User: The target is an RsbU-like phosphoserine phosphatase protein from Humibacillus xanthopallidus, possibly just one domain: MSAADEAASRAAFTQDHLTTLLRFIPRRDEAARAAAYDLGRRAFGGGISLIEVCRTHGDAVLELMRESPEAEQLDVASAGADLLLDLVAAYDMTHPGPDAVTPSP

The starting binder is a nanobody: QVQLVESGGGLVQPGGSLRLSCAASRSIANFYEVGWYRQAPGKERESVASHYFRLATDYADSVKGRFTISRDNAKNTVYLQMNSLKPEDTAVYYCTTQPRITEPLSWGQGTQVTVSS

The two are predicted to dock like this:
Amino acid sequence: MSAADEAASRAAFTQDHLTTLLRFIPRRDEAARAAAYDLGRRAFGGGISLIEVCRTHGDAVLELMRESPEAEQLDVASAGADLLLDLVAAYDMTHPGPDAVTPSP
Amino acid sequence: QVQLVESGGGLVQPGGSLRLSCAASRSIANFYEVGWYRQAPGKERESVASHYFRLATDYADSVKGRFTISRDNAKNTVYLQMNSLKPEDTAVYYCTTQPRITEPLSWGQGTQVTVSS
């Protein structure tokens, strides 16, 4: 895969991430949580690192906060925090934690 | 409260184009979202296009590359340019707005688009 193809793929993910956040922030329901999980699943399955996903998410939340009235900024931040958990949940599916290794007695 | 009035619907041949307009009763410049939904006979309403501040525009996969949402803030008007129309685009099209994230969507009355030979 060329560097140009990887850059285009990451730009598409960044755009999908922003539109997912924007569509579901006002609702924060089961559909929003499923969309965030699916976005994370696609990102991690496509080789985007956890750090990069979290950075993209933080940037998206900050971008929305800058456009939002001051009175709504806490609501935006709260919704972003809630969706982040669902977004990164797919990471656990592909990168099991250290608890998956049972130590010998 | 905002009132939304759609216009520009009608009967068009497959492959044709239409431009829908939506006049808003007040300024939409700082609205969180302006958009379009559609409802085909026997189906649920679905989002077609959404424009979020100056941040993003999103389209249903079925219309990407064919439909373009735009707006003219000086005229308080939202547009949907529909090109390469197909029979499956036949639906009532609704203009929608959401002024703030804490408010529900406002809906227009709808305009019929029929794509048929």
């Amino acid at each position: 895969m060329s560097a140009a193809d990887e850059a285009a793929s990451r730009a598409a993910f960044t755009q999908d991430h922003l539109t997912t956040l924007l569509r579901f922030i006002p609702r924060r329901d089961e559909a929003a949580r499923a969309a965030a999980y699916d976005l994370g699943r696609r990102a991690f399955g496509g080789g985007i690192s956890l750090i990069e996903v979290c950075r993209t998410h933080g940037d998206a939340v900050l971008e929305l906060m800058r456009e939002s009235p001051e009175a709504e900024q806490l609501d935006v931040a709260s919704a972003g925090a809630d969706l982040l958990l669902d977004l990164v949940a797919a990471y656990d599916m592909t990168h099991p934690g250290p608890d998956a290794v049972t130590p010998s007695p | 409260q905002v009132q939304l009035v759609e216009s520009g619907g009608g009967l068009v041949q497959p492959g044709g184009s239409l431009r829908l307009s939506c006049a808003a009763s007040r300024s939409i410049a700082n609205f969180y979202e302006v958009g379009w939904y559609r409802q085909a006979p026997g189906k649920e309403r679905e989002s077609v296009a959404s424009h979020y501040f100056r941040l993003a525009t999103d389209y249903a996969d079925s219309v990407k590359g064919r439909f373009t949402i735009s707006r003219d803030n000086a005229k308080n008007t939202v547009y949907l340019q529909m090109n390469s129309l197909k029979p499956e685009d036949t639906a009532v099209y609704y203009c929608t707005t959401q002024p703030r994230i804490t408010e529900p969507l406002s809906w227009g009355q709808g305009t019929q688009v029929t794509v048929s030979s």

Where do they meet?

Expert: On a helical surface of the target, where hydrophobic Leu18, Leu22, Ile25, Pro26, Leu64 and Val76 lie alongside basic Arg23 and Arg27 and acidic Glu63, Glu67, Glu72 and Asp75. All three nanobody CDR loops take part. Numbering is sequential along each chain, without an antibody scheme. Every structure and change in binding described here is computed, not measured.

User: What does changing the binder by Tyr52Phe/Arg54Asn/Ile101Leu do?

Expert: The prediction is about level, so the start remains the running best. In CDR2, Phe52 rests on target Leu22 and Arg23 as tyrosine did, while Asn54 gives up the salt bridge to Glu67. In CDR3, Leu101 keeps isoleucine's contacts except with Asp75. A new hydrogen bond from binder Thr102 to Glu72 may offset the losses.

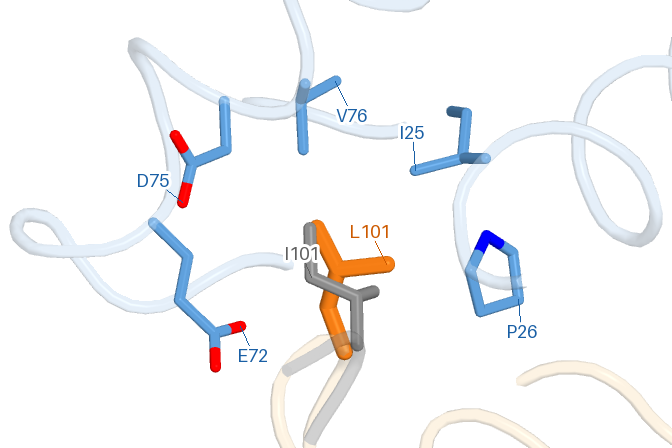
Ile101Leu beside target Ile25, Pro26, Glu72 and Val76, with the old side chain gray, the new one orange and target residues blue. Each close-up shows one of several predicted models, with close polar atoms joined by dashes; a bond that most other predictions lack is treated as absent in the text.

User: And Tyr52Phe/Thr57Pro/Ile101Leu?

Expert: This is a much poorer predicted binder, with no reliable placement on the target. The previous variant tolerated Phe52 and Leu101, so suspicion falls on Pro57. Threonine there only grazed target Gln15 and Thr19, but proline may distort the CDR2 backbone.

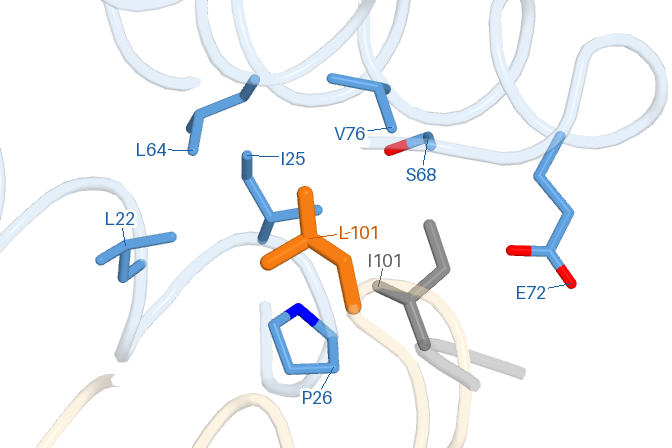
Ile101Leu with target Ile25, Pro26, Glu72 and Val76.

User: How about Ser50Gln/Tyr52Phe?

Expert: It neither gains nor loses in the prediction and is not kept. The longer Gln50 hydrogen-bonds to target Arg23, which serine hardly reached, and Phe52 preserves the ring's packing. Elsewhere, binder Gln98 gains a hydrogen bond to Arg27, while Ile101 leaves Pro26.

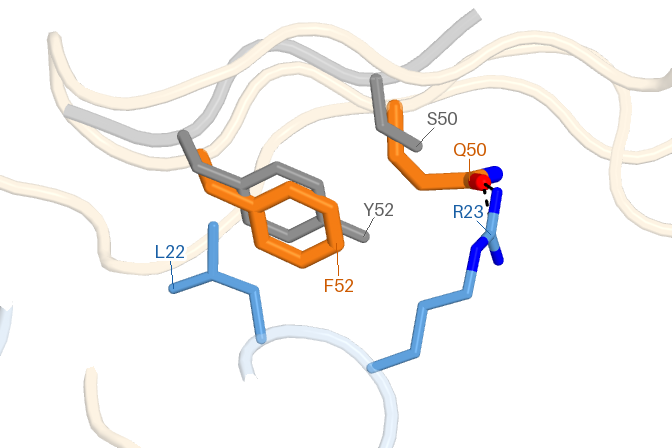
Tyr52Phe and Ser50Gln with target Leu22 and Arg23.

User: What happens with Tyr32Thr/Ala56Ile/Arg100Lys?

Expert: It comes out far behind in the prediction, without a dependable binding orientation. Tyr32, in CDR1, hydrogen-bonded to target Leu22's backbone and lay against Leu22, Pro26 and Leu64, a reach threonine lacks. But Ala56 by Leu18 and Arg100, paired with Glu72, change too, so the cause is not isolated.

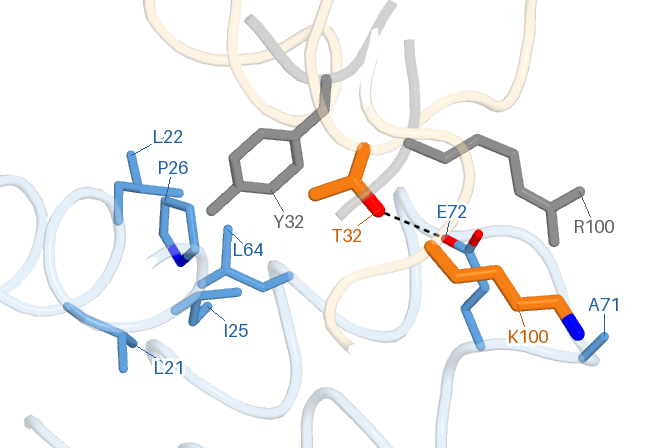
Tyr32Thr and Arg100Lys with target Leu22, Pro26, Leu64 and Glu72.

User: And Phe53His/Thr57His/Thr102Arg?

Expert: Predicted binding is essentially unchanged, and the start stays. Arg102 turns a glancing contact with target Asp75 into a salt bridge. His53 loses phenylalanine's packing on Leu64 and Glu67, and His57 remains peripheral. The gain and loss may cancel.

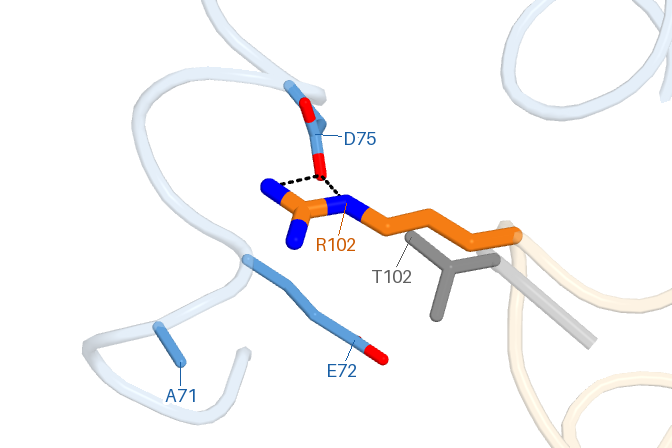
Thr102Arg with target Ala71, Glu72 and Asp75.

User: What about Tyr32Arg/Arg54Lys?

Expert: The variant is a far poorer predicted binder, and its position is uncertain. Lysine could in principle keep the salt bridge to target Glu67, and an earlier variant did without it. The likelier problem is replacing Tyr32's ring with a charge against hydrophobic Leu22 and Pro26.

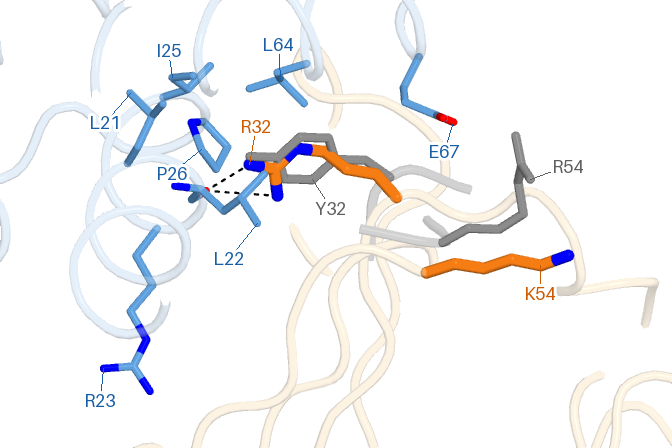
Tyr32Arg and Arg54Lys with target Leu22, Pro26, Leu64 and Glu67.

User: How does Tyr52Glu/Asp58Ser fare?

Expert: It falls far behind in the prediction, with no convincing complex. The ring over target Leu22 and Arg23 is gone, as is Asp58, which touched Thr19 and paired with Arg23. Either loss could matter, and glutamate's charge evidently does not make up for them.

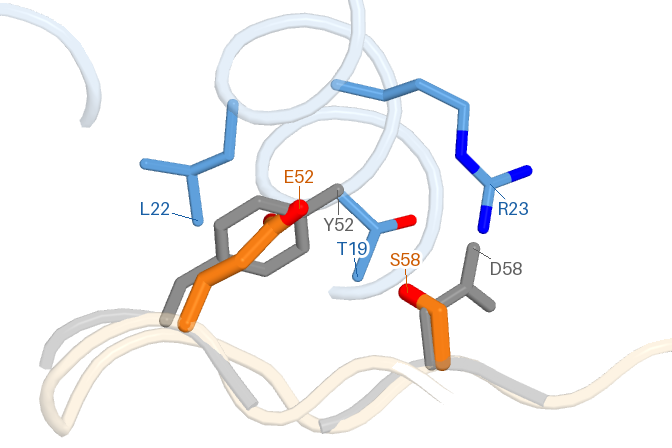
Tyr52Glu and Asp58Ser laid onto the earlier design's pose, with target Thr19, Leu22 and Arg23.

User: And Tyr52Gln/Arg54Val?

Expert: This too is a much poorer predicted binder that finds no settled position. Losing Arg54's bridge to target Glu67 was tolerated before, which suggests that polar glutamine is a poor substitute for the ring on Leu22, though valine could contribute.

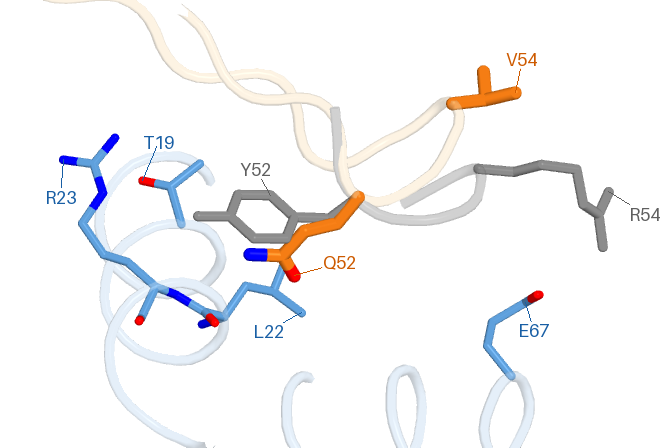
Tyr52Gln and Arg54Val laid onto the earlier design's pose, with target Leu22, Arg23 and Glu67.

User: What does Ser50Gln/Tyr52Phe/Leu55Asn give?

Expert: A better predicted binder, which becomes the running best. Ser50Gln/Tyr52Phe alone was level, so Leu55Asn makes the difference here. Yet Asn55 has no lasting contact, whereas leucine touched target Leu22, Glu63, Leu64 and Glu67. Phe52 holds its place and Gln50 only brushes Arg23. The loop may settle more favorably, since binder Phe53 now reaches Leu22 and Arg54 lies against Leu18 and Glu67.

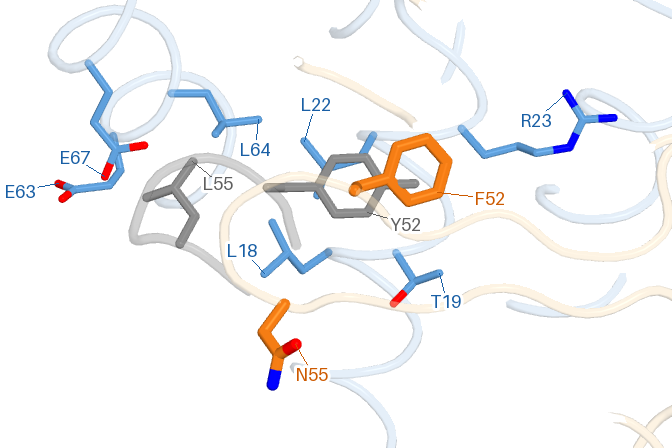
Tyr52Phe and Leu55Asn with target Leu22, Arg23, Glu63, Leu64 and Glu67.

User: From that design, what about Glu33Met?

Expert: The prediction barely moves, and Glu33 stays. Methionine loses this CDR1 position's salt bridge to target Arg27, but binder Gln50 gains a hydrogen bond to that arginine, perhaps compensating.

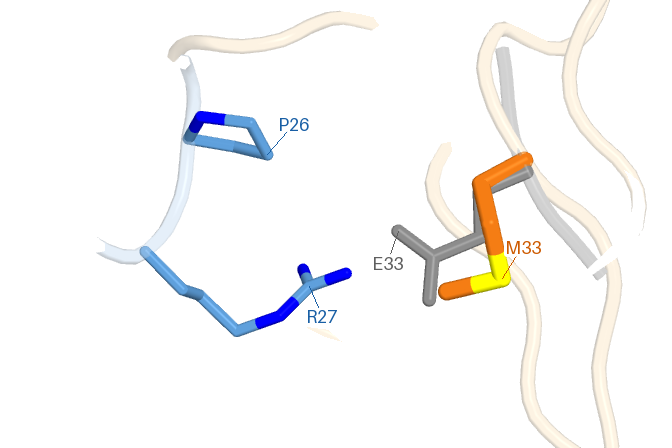
Glu33Met with target Pro26 and Arg27.

User: And Tyr32Phe/Phe52Val?

Expert: It comes out far behind, with no trustworthy predicted pose. Phe32 lacks the hydroxyl for bonding to target Leu22's backbone, and Val52 offers less surface to Leu22 and Arg23. Both changes plausibly weaken the hold on the same leucine, but their effects cannot be separated.

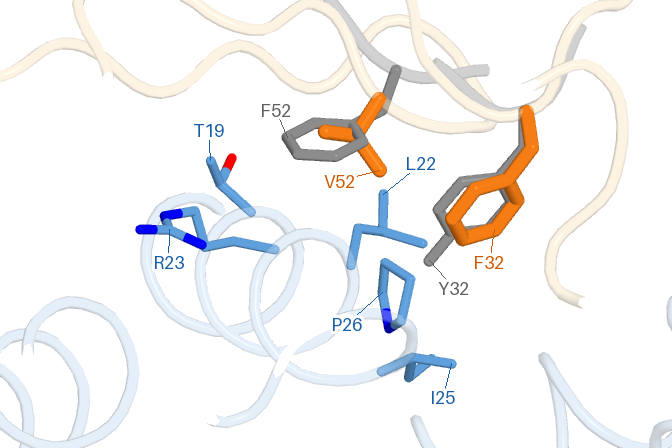
Tyr32Phe and Phe52Val laid onto the earlier design's pose, with target Leu22, Arg23 and Pro26.

User: How about Tyr32Leu/Ala56Trp/Arg100Tyr?

Expert: The result is a much poorer predicted binder whose docking is unresolved. Leu32 cannot supply tyrosine's hydrogen bond, tryptophan may crowd target Thr19 and Leu22 where alanine just touched, and Tyr100 cannot form a salt bridge with Glu72. Any of these could be responsible.

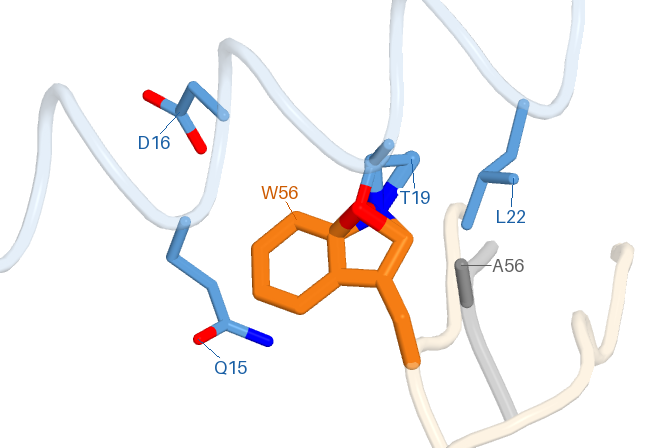
Ala56Trp with target Gln15, Asp16, Thr19 and Leu22.

User: What happens with Tyr32Arg/Arg54His/Arg100Asn?

Expert: The prediction puts it far behind and cannot place it reliably. Tyr32's fit against target Leu22 and Pro26 is again sacrificed, now along with the arginines that paired with Glu67 and Glu72. This fits a need for tyrosine without proving it.

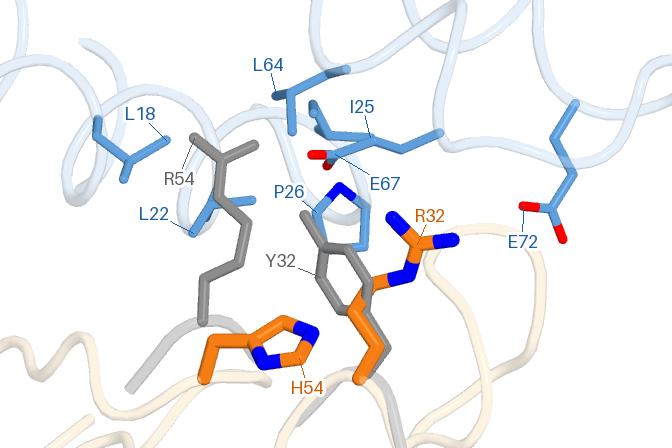
Arg54His and Tyr32Arg laid onto the earlier design's pose, with target Leu18, Leu22, Pro26 and Glu67.

User: And Leu105Pro?

Expert: It is a poorer predicted binder. Leu105, in CDR3, lay against target Arg27, and proline does not maintain that contact. Either lost packing or a constrained backbone could explain it.

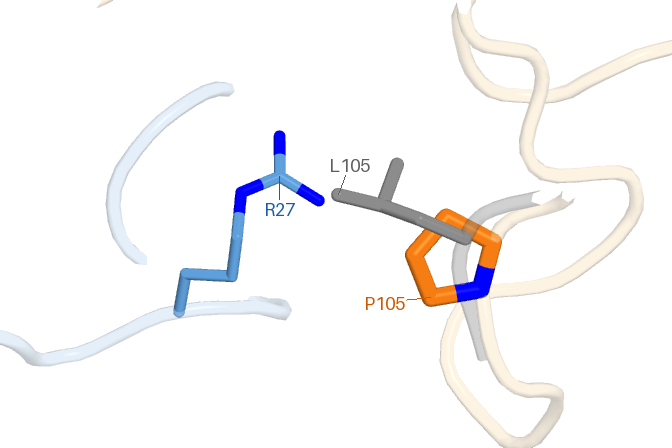
Leu105Pro with target Arg27.

User: What about Leu105Ala?

Expert: Alanine also comes out behind in the prediction and likewise loses target Arg27. Since it lacks proline's backbone constraint, the shared cause is probably the missing leucine side chain, which can cover the nonpolar stretch of an arginine. Leu105 stays.

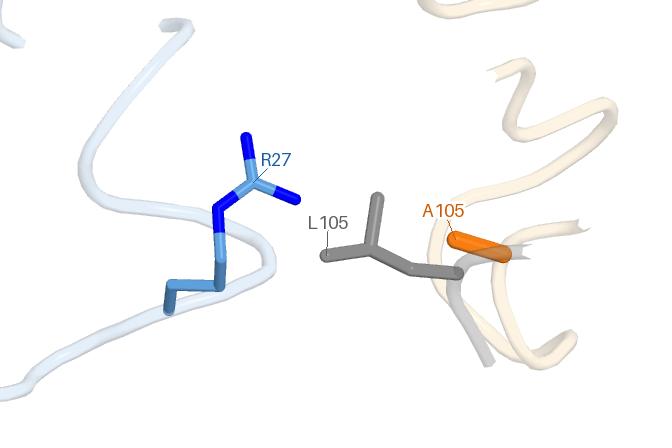
Leu105Ala with target Arg27.

User: How does Tyr32Ser/Gln98Leu do?

Expert: It is a far poorer predicted binder, with no credible arrangement on the target. Serine is too short to cover target Leu22 and Pro26, and Leu98 cannot make glutamine's hydrogen bond to Arg27. Tyr32's loss is the recurring suspect, though it is again not tested alone.

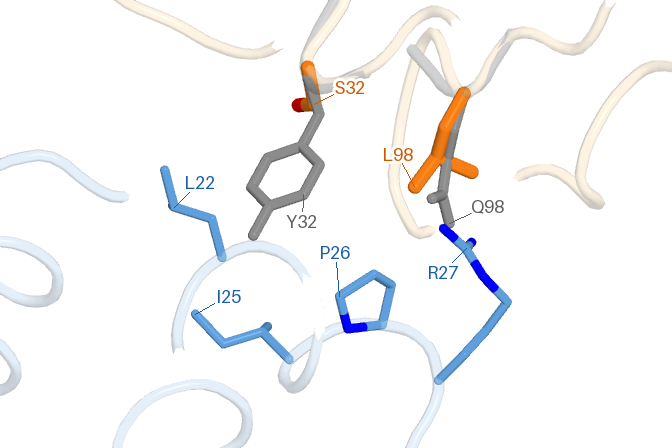
Tyr32Ser and Gln98Leu laid onto the earlier design's pose, with target Leu22, Pro26 and Arg27.

User: And Phe53Leu?

Expert: This comes out ahead in the prediction and becomes the running best. Phenylalanine pressed on target Leu22 and Leu64, whereas leucine only skims Leu22. Binder Ala56 gains packing on Thr19, and Arg54 loses some on Glu67. The smaller residue may help CDR2 settle, but the contacts do not clearly explain the gain.

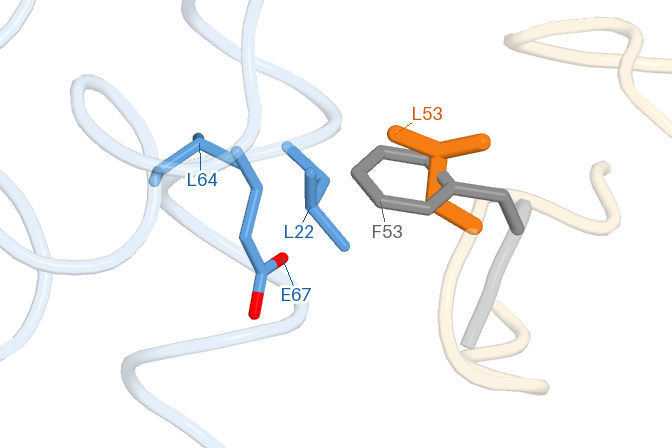
Phe53Leu with target Leu22, Leu64 and Glu67.

User: What does Thr57Ile/Gln98Arg do on top of that?

Expert: It makes a better predicted binder, and both changes carry forward. Ile57, like threonine, scarcely meets target Thr19. Arg98 trades glutamine's hydrogen bond to Arg27 for packing on Pro26, while the binder's framework Tyr37 gains a hydrogen bond to Arg27. These gains may outweigh having Arg98's positive charge near Arg27, but neither change can be credited alone.

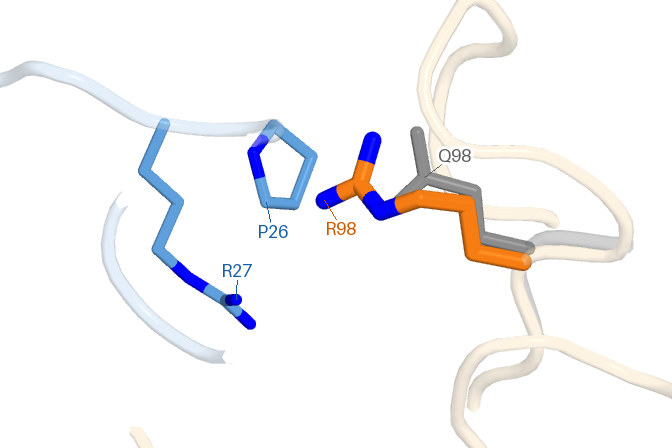
Gln98Arg with target Pro26 and Arg27.

User: And Arg54Tyr?

Expert: It is about even in the prediction, so Arg54 stays. Arginine touched target Leu18 and formed salt bridges with Glu63 and Glu67. Tyrosine instead lies on Leu22 and Leu64 and hydrogen-bonds to Glu67, apparently a comparable way to use this part-acidic, part-hydrophobic patch.

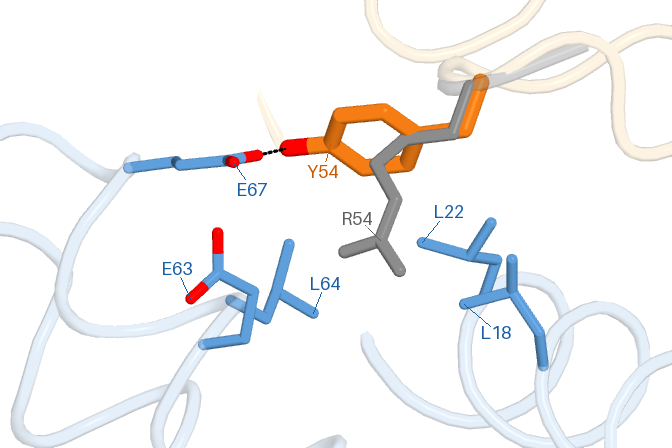
Arg54Tyr with target Leu18, Leu22, Glu63, Leu64 and Glu67.

User: Which design is best overall?

Expert: The one carrying Ser50Gln/Tyr52Phe/Phe53Leu/Leu55Asn/Thr57Ile/Gln98Arg, a much better predicted binder than the start, with a confidently modelled interface. Its sequence is: QVQLVESGGGLVQPGGSLRLSCAASRSIANFYEVGWYRQAPGKERESVAQHFLRNAIDYADSVKGRFTISRDNAKNTVYLQMNSLKPEDTAVYYCTTRPRITEPLSWGQGTQVTVSS

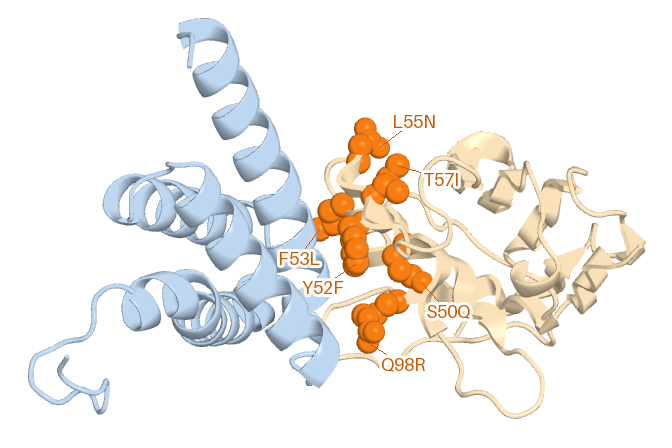
The whole final complex, with the target pale blue, the binder pale orange and side chains that differ from the start as orange spheres.

User: So what does this target want from a binder?

Expert: The predictions favor a hold centered on target Leu22. Binder Tyr32 bonds to its backbone and reaches Pro26, while an aromatic ring at binder position 52 covers Leu22 and Arg23. Every variant replacing Tyr32 or removing that ring falls far behind, although each carries other changes too.

Around this center, the favored design pairs binder Asp58 with target Arg23, Glu33 with Arg27, and Arg54 with Glu63 and Glu67, though the bridges from positions 33 and 54 appear replaceable. Binder Tyr37 also bonds to Arg27, Ala56 fits against Leu18 and Thr19, and CDR3 sets Arg98 on Pro26 and Ile101 on Ile25 and Glu72.

More contact is not always favored: the predictions prefer leucine to phenylalanine at binder position 53 and asparagine to leucine at 55, although both touch the target less. They argue against replacing Leu105 with alanine or proline and, less directly, against proline at 57 or giving up Tyr32 or the ring at 52.